# Editing a nanobody against an archaeal CBS domain protein

The surface covered by the nanobody lay across loops, strands and helices of a CBS domain-containing protein from Archaea. It mixed acidic and basic side chains with hydrophobic patches and exposed backbone.

Target sequence: MRMDMFFSLLKKVRIREAMKSGVITVGLESTVHEVLKSLTENHVSGLVVVDEFGETWGVISSIDVIAALKDKSVEEINGLTAEDIMTPQAIEIGPEKTLEDAARVMAEKGIHRLVIGHPHEGRRVPVGIITATDIIRELKKEMS

Starting nanobody: EVQLVESGGGLVQAGGSLRLSCVASGIIDDNSKLAWYRQPPGNERDWVATIKGKRTRYADSVKGRFTVSRDNAKNTLYLQMNSLEPEDTATYYCWDNYNQIWGQGTLVTVSS

A model of the two together, with the target as the first chain:
Amino acid sequence: MRMDMFFSLLKKVRIREAMKSGVITVGLESTVHEVLKSLTENHVSGLVVVDEFGETWGVISSIDVIAALKDKSVEEINGLTAEDIMTPQAIEIGPEKTLEDAARVMAEKGIHRLVIGHPHEGRRVPVGIITATDIIRELKKEMS
Amino acid sequence: EVQLVESGGGLVQAGGSLRLSCVASGIIDDNSKLAWYRQPPGNERDWVATIKGKRTRYADSVKGRFTVSRDNAKNTLYLQMNSLEPEDTATYYCWDNYNQIWGQGTLVTVSS
């Protein structure tokens, strides 16, 4: 199958159609303990970090937590917040965009996931996350 | 419709300073979430700084040297870059998160 044919299949699928709705969020000032609790109790491998207006500032994956904490004492960890350990993310993608749009952003920025930000009253609020794996899964469906 | 235009790039010696500007054709205000990114030659576009209201955040590589700011009256986002290093050489882009748009970029070259 030609590469241009792969991307043409992605043009037909909107992010809203392919995404799982909903995200688990934490605030910028959330403690590491609250982050760990949210990850484990919600059985998720990633969270979206939001400000007081619900707008995205970053993401925290389970591996991000491990990397941030591996050389720290309990006392040092107790002084950290979600903002301190998150991967900052200033770029979101709208649910109205296509999977081709998402794939282009991921490739151009060398990132494997994007927060899906729905426009609401002059802001974007996170409504999902889309990953490179999600795009590949949808491409496979379109080829069947 | 909304456009962003960066300016202020150029050649500067290591240790020097530059101020970049990003002028928006639309309104910039305290609710605007705006960012600077940079793309070093032959590399990916990397996050530099974000501003919304009074909240600012910086990549570790630029903390203490770069300052992002906004002038709402001029619809302009700024990046003050001090103590420049050759590793800061890149095309610098501004990003408007709500409108999902990039500027066209301004080149900064830091010589040894």
């Amino acid at each position: 199958m030609r590469m241009d044919m792969f991307f043409s299949l992605l043009k037909k699928v909107r992010i809203r159609e392919a995404m799982k709705s909903g995200v688990i969020t934490v605030g910028l000032e959330s403690t590491v303990h609250e982050v760990l609790k949210s990850l484990t109790e919600n059985h998720v491998s990633g969270l979206v970090v939001v400000d007081e207006f619900g707008e995205t500032w970053g993401v925290i994956s389970s591996i991000d937590v491990i990397a941030a904490l591996k050389d720290k004492s309990v006392e040092e960890i107790n002084g950290l917040t979600a903002e301190d350990i998150m991967t900052p993310q200033a770029i979101e993608i709208g649910p109205e965009k296509t999977l081709e749009d998402a794939a282009r952003v991921m490739a151009e920025k060398g990132i494997h996931r994007l927060v899906i930000g729905h426009p609401h009253e002059g802001r974007r609020v996170p409504v999902g996350i889309i990953t490179a794996t999600d795009i590949i899964r949808e491409l496979k469906k379109e080829m069947s | 419709e909304v456009q962003l235009v960066e300016s202020g790039g150029g050649l500067v010696q290591a240790g020097g300073s530059l101020r970049l500007s990003c002028v928006a054709s639309g309104i910039i205000d305290d609710n605007s979430k705006l960012a600077w990114y940079r793309q070093p030659p032959g590399n990916e576009r990397d996050w530099v700084a974000t501003i919304k209201g009074k909240r600012t955040r910086y990549a570790d590589s630029v903390k203490g040297r770069f300052t992002v700011s906004r002038d709402n009256a001029k619809n302009t986002l700024y990046l003050q870059m001090n103590s420049l290093e050759p590793e800061d050489t890149a095309t610098y882009y501004c990003w408007d998160n709500y409108n999902q748009i990039w500027g066209q970029g301004t080149l900064v070259t830091v010589s040894s």

Nothing was measured: the complex structures were computed, and effects on binding were judged from those models. Residues are numbered sequentially along each chain, not by an antibody scheme. Every edit was made to the nanobody, in the best version so far, called the working design.

## Asparagine 31 to arginine, lysine 33 to leucine

In CDR1, Asn31 only grazed the target's Glu55 and Arg123. Lys33 lay against target Glu55 and Ala90, hydrogen-bonded to the Thr56 backbone and formed a salt bridge with Glu92.

Together the edits were predicted to strengthen binding, and this became the working design. Leu33 gave up the polar contacts and rested on target Glu55 and Trp57, while Arg31 remained peripheral. Hydrophobic contact with the tryptophan may have helped, but neither edit was isolated.

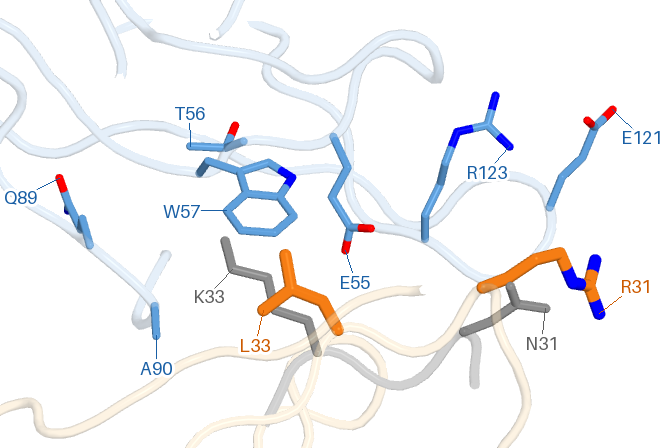
Asparagine 31 to arginine and lysine 33 to leucine near target Glu55, Trp57 and Arg123, with old side chains gray, new ones orange and target residues blue. Here and below, any dashes link polar atoms that lie close in one sampled model; a bond that most other predictions lack is treated as absent in the text.

## Lysine 52 to asparagine

Lys52, in CDR2, formed salt bridges with the target's Asp51 and Glu55 and leaned on Trp57.

The variant was predicted to bind much more weakly. Asn52 hydrogen-bonded to both acids and touched target Phe53 and Trp57, suggesting that neutral hydrogen bonds could not replace the positive charge.

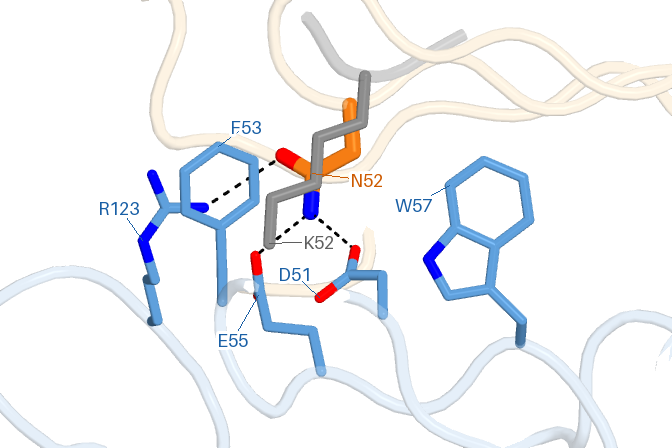
Lysine 52 to asparagine beside target Asp51, Phe53, Glu55 and Trp57.

## Threonine 50 to aspartate, tyrosine 98 to histidine

Thr50 of CDR2 touched the target's Trp57, and Tyr98 of CDR3 lay against its Pro119, Gly122 and Arg123.

By the model, binding became far less likely. No reliable arrangement of the complex emerged. Either a charge beside the tryptophan or a smaller, more polar ring could have been responsible.

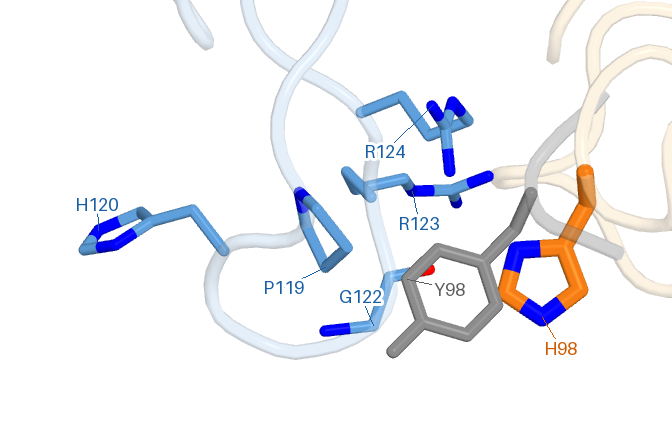
Tyrosine 98 to histidine near target Pro119, Gly122 and Arg123.

## Arginine 31 to aspartate, tyrosine 98 to asparagine

Arg31 brushed the target's Glu55, Glu121 and Gly122, while Tyr98 covered the stretch around Pro119.

This pair was predicted to be severely damaging. The nanobody could not be placed with confidence, so repulsion from the glutamates and loss of the aromatic ring remained only possible explanations.

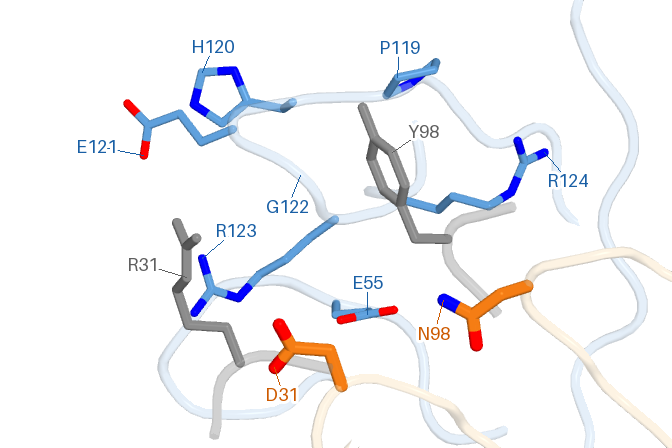
Arginine 31 to aspartate and tyrosine 98 to asparagine near target Glu55, Pro119, Glu121 and Arg123.

## Arginine 55 to serine, tyrosine 98 to phenylalanine

Arg55, in CDR2, rested on the target's Leu28 and Trp57 and paired with Glu29 and Glu83. Tyr98 still lay on target Pro119, Gly122 and Arg123.

Predicted binding diminished sharply, and the model gave no dependable complex. Phenylalanine lacks only the tyrosine hydroxyl, so losing the long, charged arginine seemed the likelier cause, though this was not tested separately.

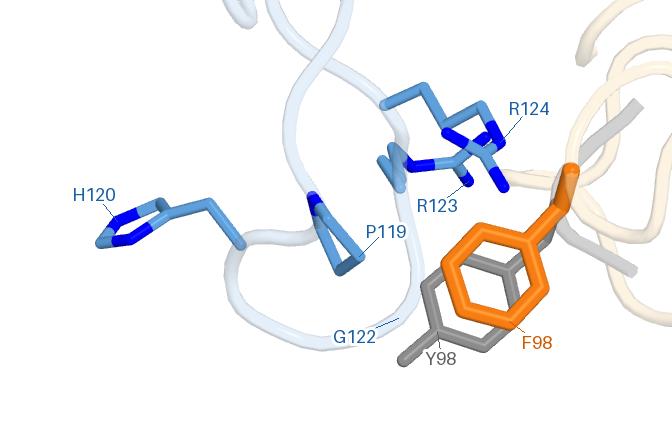
Tyrosine 98 to phenylalanine near target Pro119, Gly122 and Arg123.

## Leucine 33 to isoleucine

Leu33 sat against the target's Glu55 and Trp57.

The edit was predicted to weaken binding. Ile33 kept both neighbours, but the nanobody's Asn97 lost its hydrogen bond to target Glu55. Branching closer to the backbone may have disturbed the local fit.

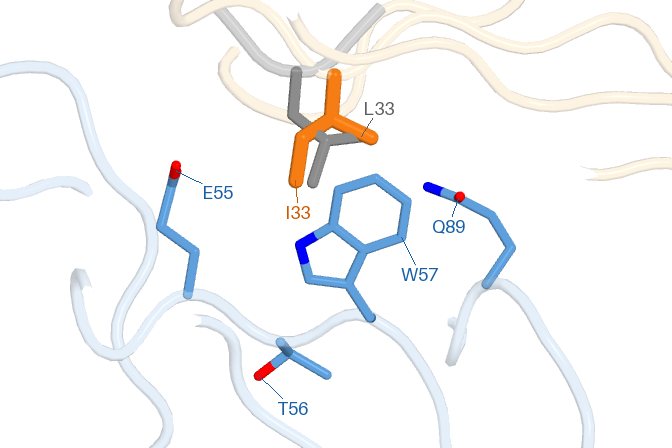
Leucine 33 to isoleucine beside target Glu55 and Trp57.

## Arginine 57 to leucine

Arg57, in CDR2, contacted the target's Glu83 and Met86 and hydrogen-bonded to the Glu83 backbone.

The variant was predicted to bind more tightly and became the working design. Leu57 settled against target Trp57 and Glu83. A compact hydrophobic side chain on the tryptophan apparently outweighed the lost hydrogen bond.

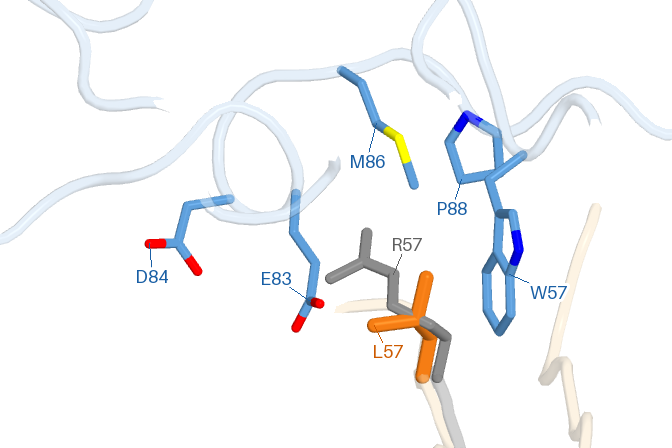
Arginine 57 to leucine among target Trp57, Glu83 and Met86.

## Lysine 52 to serine

Lys52 still bridged the target's Asp51 and Glu55 and touched Trp57.

This design was less likely to bind, by the model. Ser52 retained only the tryptophan contact, again pointing to a need for positive charge. The contacts did not explain why serine cost less than asparagine had.

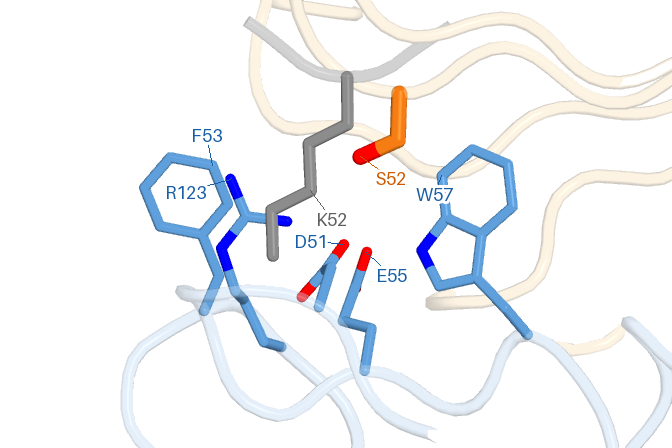
Lysine 52 to serine beside target Asp51, Glu55 and Trp57.

## Leucine 33 to lysine, glycine 53 to aspartate

Leu33 lay on the target's Glu55 and Trp57, whereas Gly53, in CDR2, made no lasting contact.

The combination was predicted to boost binding, and both edits entered the working design. The restored Lys33 paired with target Glu92, touched Ala90 and hydrogen-bonded to the backbones of Thr56 and Gln89. Asp53 met target Phe53 and formed a salt bridge with Arg123. These gains probably offset its closeness to the target's acidic Asp51 and Glu55, although the credit could not be divided.

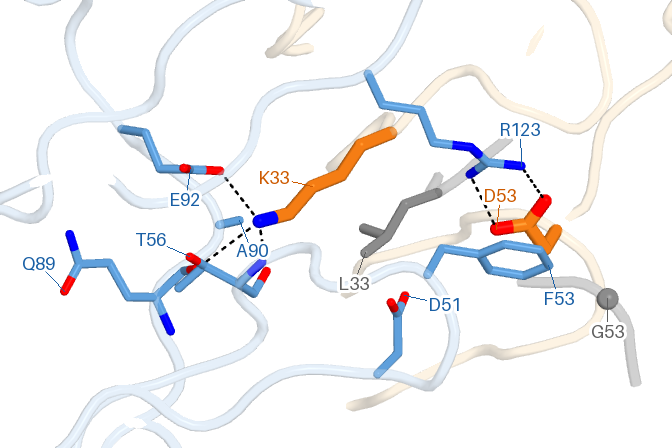
Leucine 33 to lysine and glycine 53 to aspartate with target Phe53, Thr56, Gln89, Glu92 and Arg123.

## Asparagine 97 to arginine

Asn97, in CDR3, hydrogen-bonded to the side chain and backbone of the target's Glu92 and, through its own backbone, to Arg124.

The edit was predicted to weaken binding greatly. Arg97 formed salt bridges with target Glu55 and Glu92, but the bond to the Glu92 backbone disappeared, and the nanobody's Lys33 lost Glu92 and Ala90. The arginine seemingly competed with that lysine.

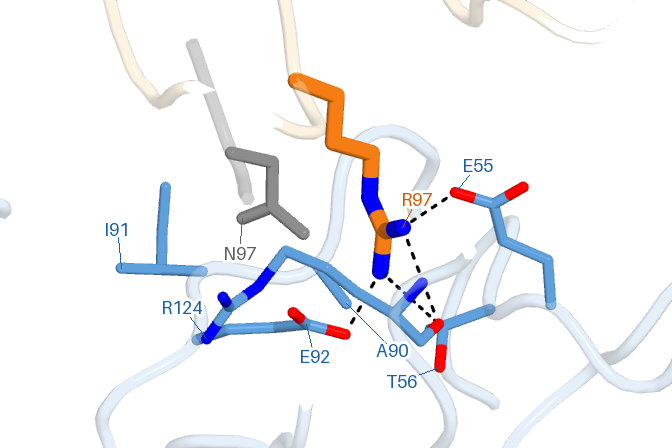
Asparagine 97 to arginine among target Glu55, Glu92 and Arg124.

## Arginine 31 to tyrosine, tyrosine 98 to threonine

Arg31 now hydrogen-bonded to the target's Glu121 backbone and lay along Arg123. Tyr98 covered target Pro119, Gly122 and Arg123, with a backbone bond to Arg124.

Much weaker binding was predicted. Tyr31 scarcely reached the target and Thr98 kept only the backbone bond, so the pair probably left this stretch too exposed.

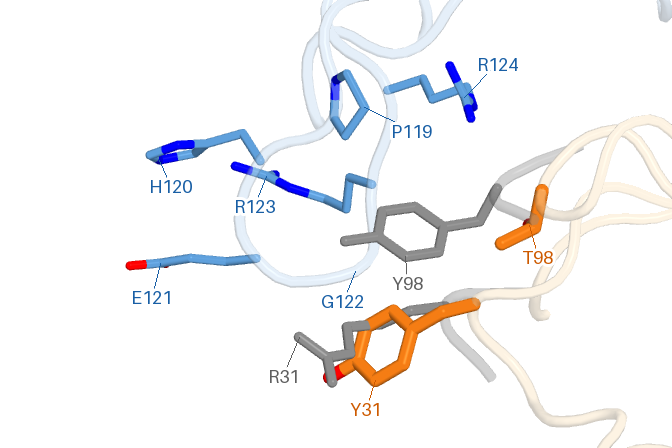
Arginine 31 to tyrosine and tyrosine 98 to threonine near target Pro119, Glu121, Arg123 and Arg124.

## Lysine 33 to tyrosine, glutamine 100 to tyrosine

Lys33 engaged the target's Thr56, Gln89, Ala90 and Glu92. Gln100, in CDR3, bonded to the target's Glu92 backbone and touched Arg124.

The model made this variant far less likely to bind. Tyr100 gained target Ile93, Gly94 and Lys97, but Tyr33 lacked the Glu92 salt bridge and Gln89 bond, and the nanobody's Trp95 left target Ile91. The bulky rings may have shifted the interface.

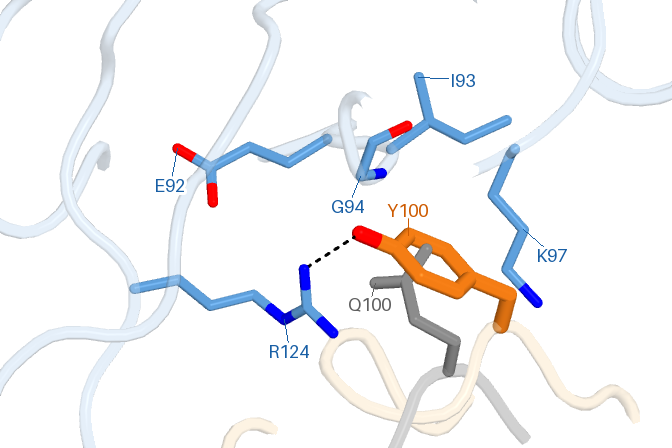
Glutamine 100 to tyrosine beside target Glu92, Ile93, Gly94, Lys97 and Arg124.

## Arginine 55 to serine, tryptophan 95 to phenylalanine

Arg55 lay on the target's Leu28 and Trp57, now pairing with Glu29 and Glu52. Trp95, in CDR3, rested on target Ile91.

The edits were predicted to be highly damaging. With no trustworthy complex, the lost salt bridges and the smaller ring were both plausible causes.

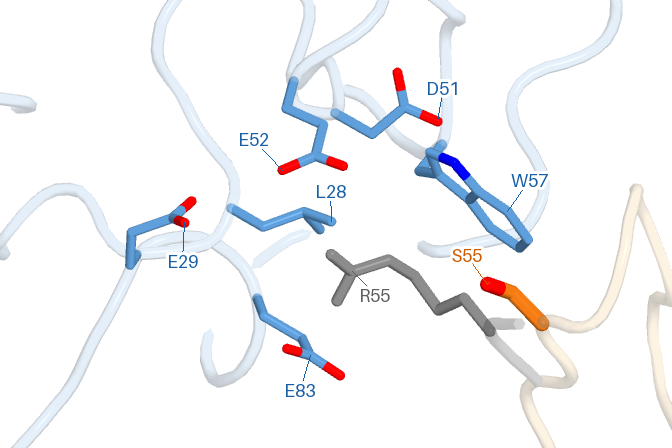
Arginine 55 to serine near target Leu28, Glu29, Glu52 and Trp57.

## Arginine 31 to asparagine, aspartate 53 to leucine

Arg31 contacted the target's Glu121 and Arg123. Asp53 paired with that arginine and touched target Phe53, close to Asp51 and Glu55.

Binding was predicted to diminish greatly. Asn31 merely skimmed target Glu55, and Leu53 kept only Phe53. Relief from the nearby acids apparently did not repay the loss of both residues' hold on Arg123.

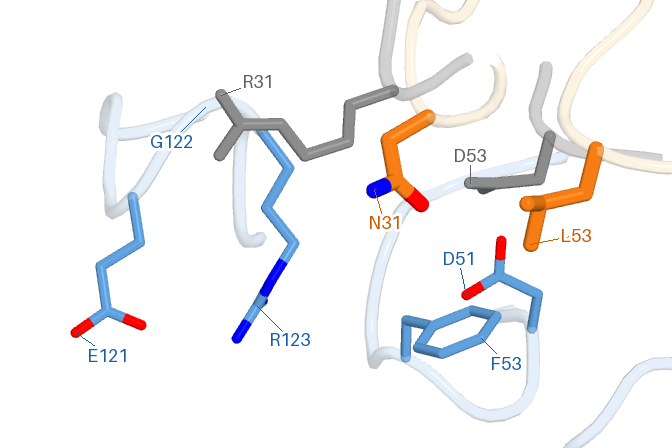
Arginine 31 to asparagine and aspartate 53 to leucine near target Phe53, Glu121 and Arg123.

## Alanine 35 to glycine, arginine 55 to serine

Ala35, in CDR1, lightly touched the target's Ala90, while Arg55 reached Leu28, Glu29, Glu52 and Trp57.

This variant was expected to bind far more weakly. Gly35 lost contact, and Ser55 kept only target Trp57. The missing salt bridges probably mattered, though glycine may also have loosened the nanobody.

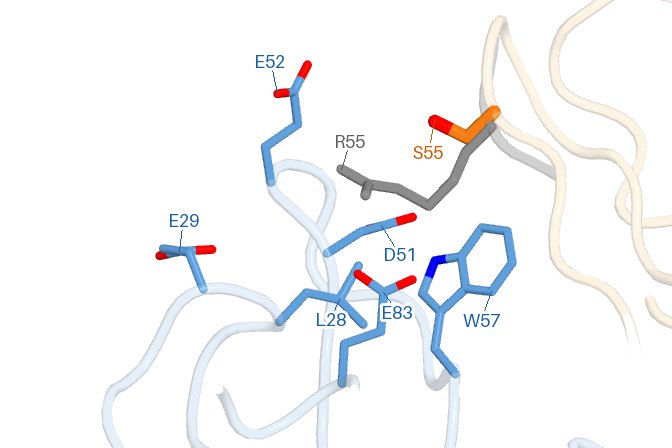
Arginine 55 to serine with target Leu28, Glu29, Glu52 and Trp57.

## Arginine 55 to alanine, leucine 57 to proline

Arg55 spanned the target's Leu28, Glu29, Glu52 and Trp57, and Leu57 lay against its Trp57, Glu83 and Pro88.

A large weakening of binding was predicted. Both new residues touched only the tryptophan. Alanine cannot form salt bridges and proline may have distorted the backbone, so either could have contributed.

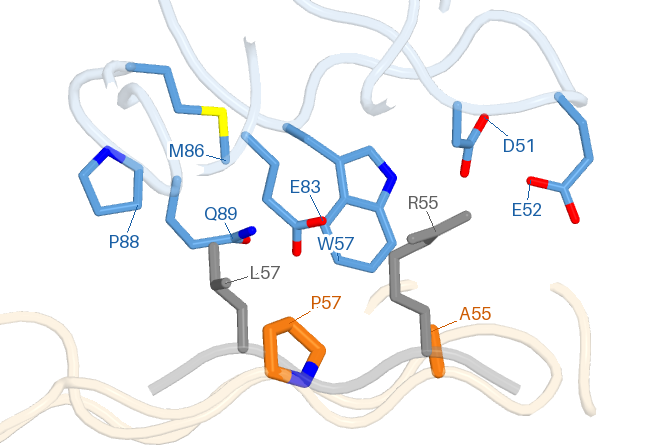
Arginine 55 to alanine and leucine 57 to proline near target Glu52, Trp57, Glu83 and Pro88.

## What the target wants from a binder

The best design was the working design from the ninth step, which differed from the start by Arg31, Asp53 and Leu57. It had a confidently modelled interface and was predicted to bind far more tightly than the starting nanobody.

Final sequence: EVQLVESGGGLVQAGGSLRLSCVASGIIDDRSKLAWYRQPPGNERDWVATIKDKRTLYADSVKGRFTVSRDNAKNTLYLQMNSLEPEDTATYYCWDNYNQIWGQGTLVTVSS

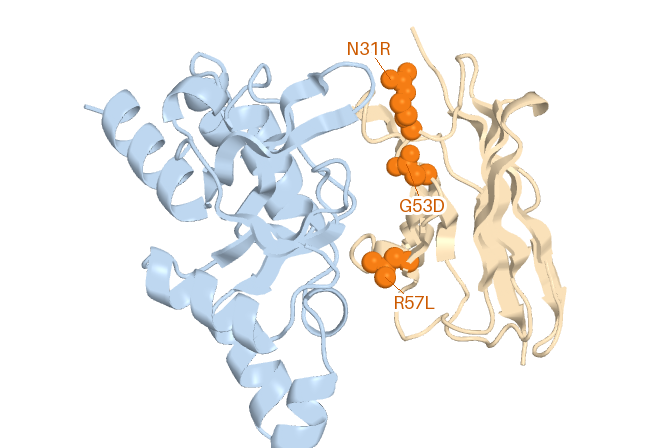
The final complex, with the target pale blue, the nanobody pale orange and side chains that differ from the start as orange spheres.

The predictions favored a positive charge at nanobody position 52, facing target Asp51 and Glu55, and hydrophobic leucine at 57, against target Trp57. At 97 they preferred asparagine to arginine, leaving target Glu92 available to the nanobody's Lys33. Leucine at 33 also featured in improved designs, whereas isoleucine fared worse.

Evidence from paired edits was less direct. It favored a long, basic Arg55 reaching the target's Glu29 and Glu52, an aromatic Tyr98 over its Pro119 and Gly122, and Arg31 with an acidic Asp53 around its Arg123. The nanobody's Tyr37, Trp47, Trp95 and Trp102 supplied aromatic cover for target Pro88, Ala90 and Ile91, though this was little tested.

The predictions argued against neutralizing Lys52, shortening Arg55, replacing Tyr98, or adding bulk near target Glu92, where new contacts came at the expense of existing ones.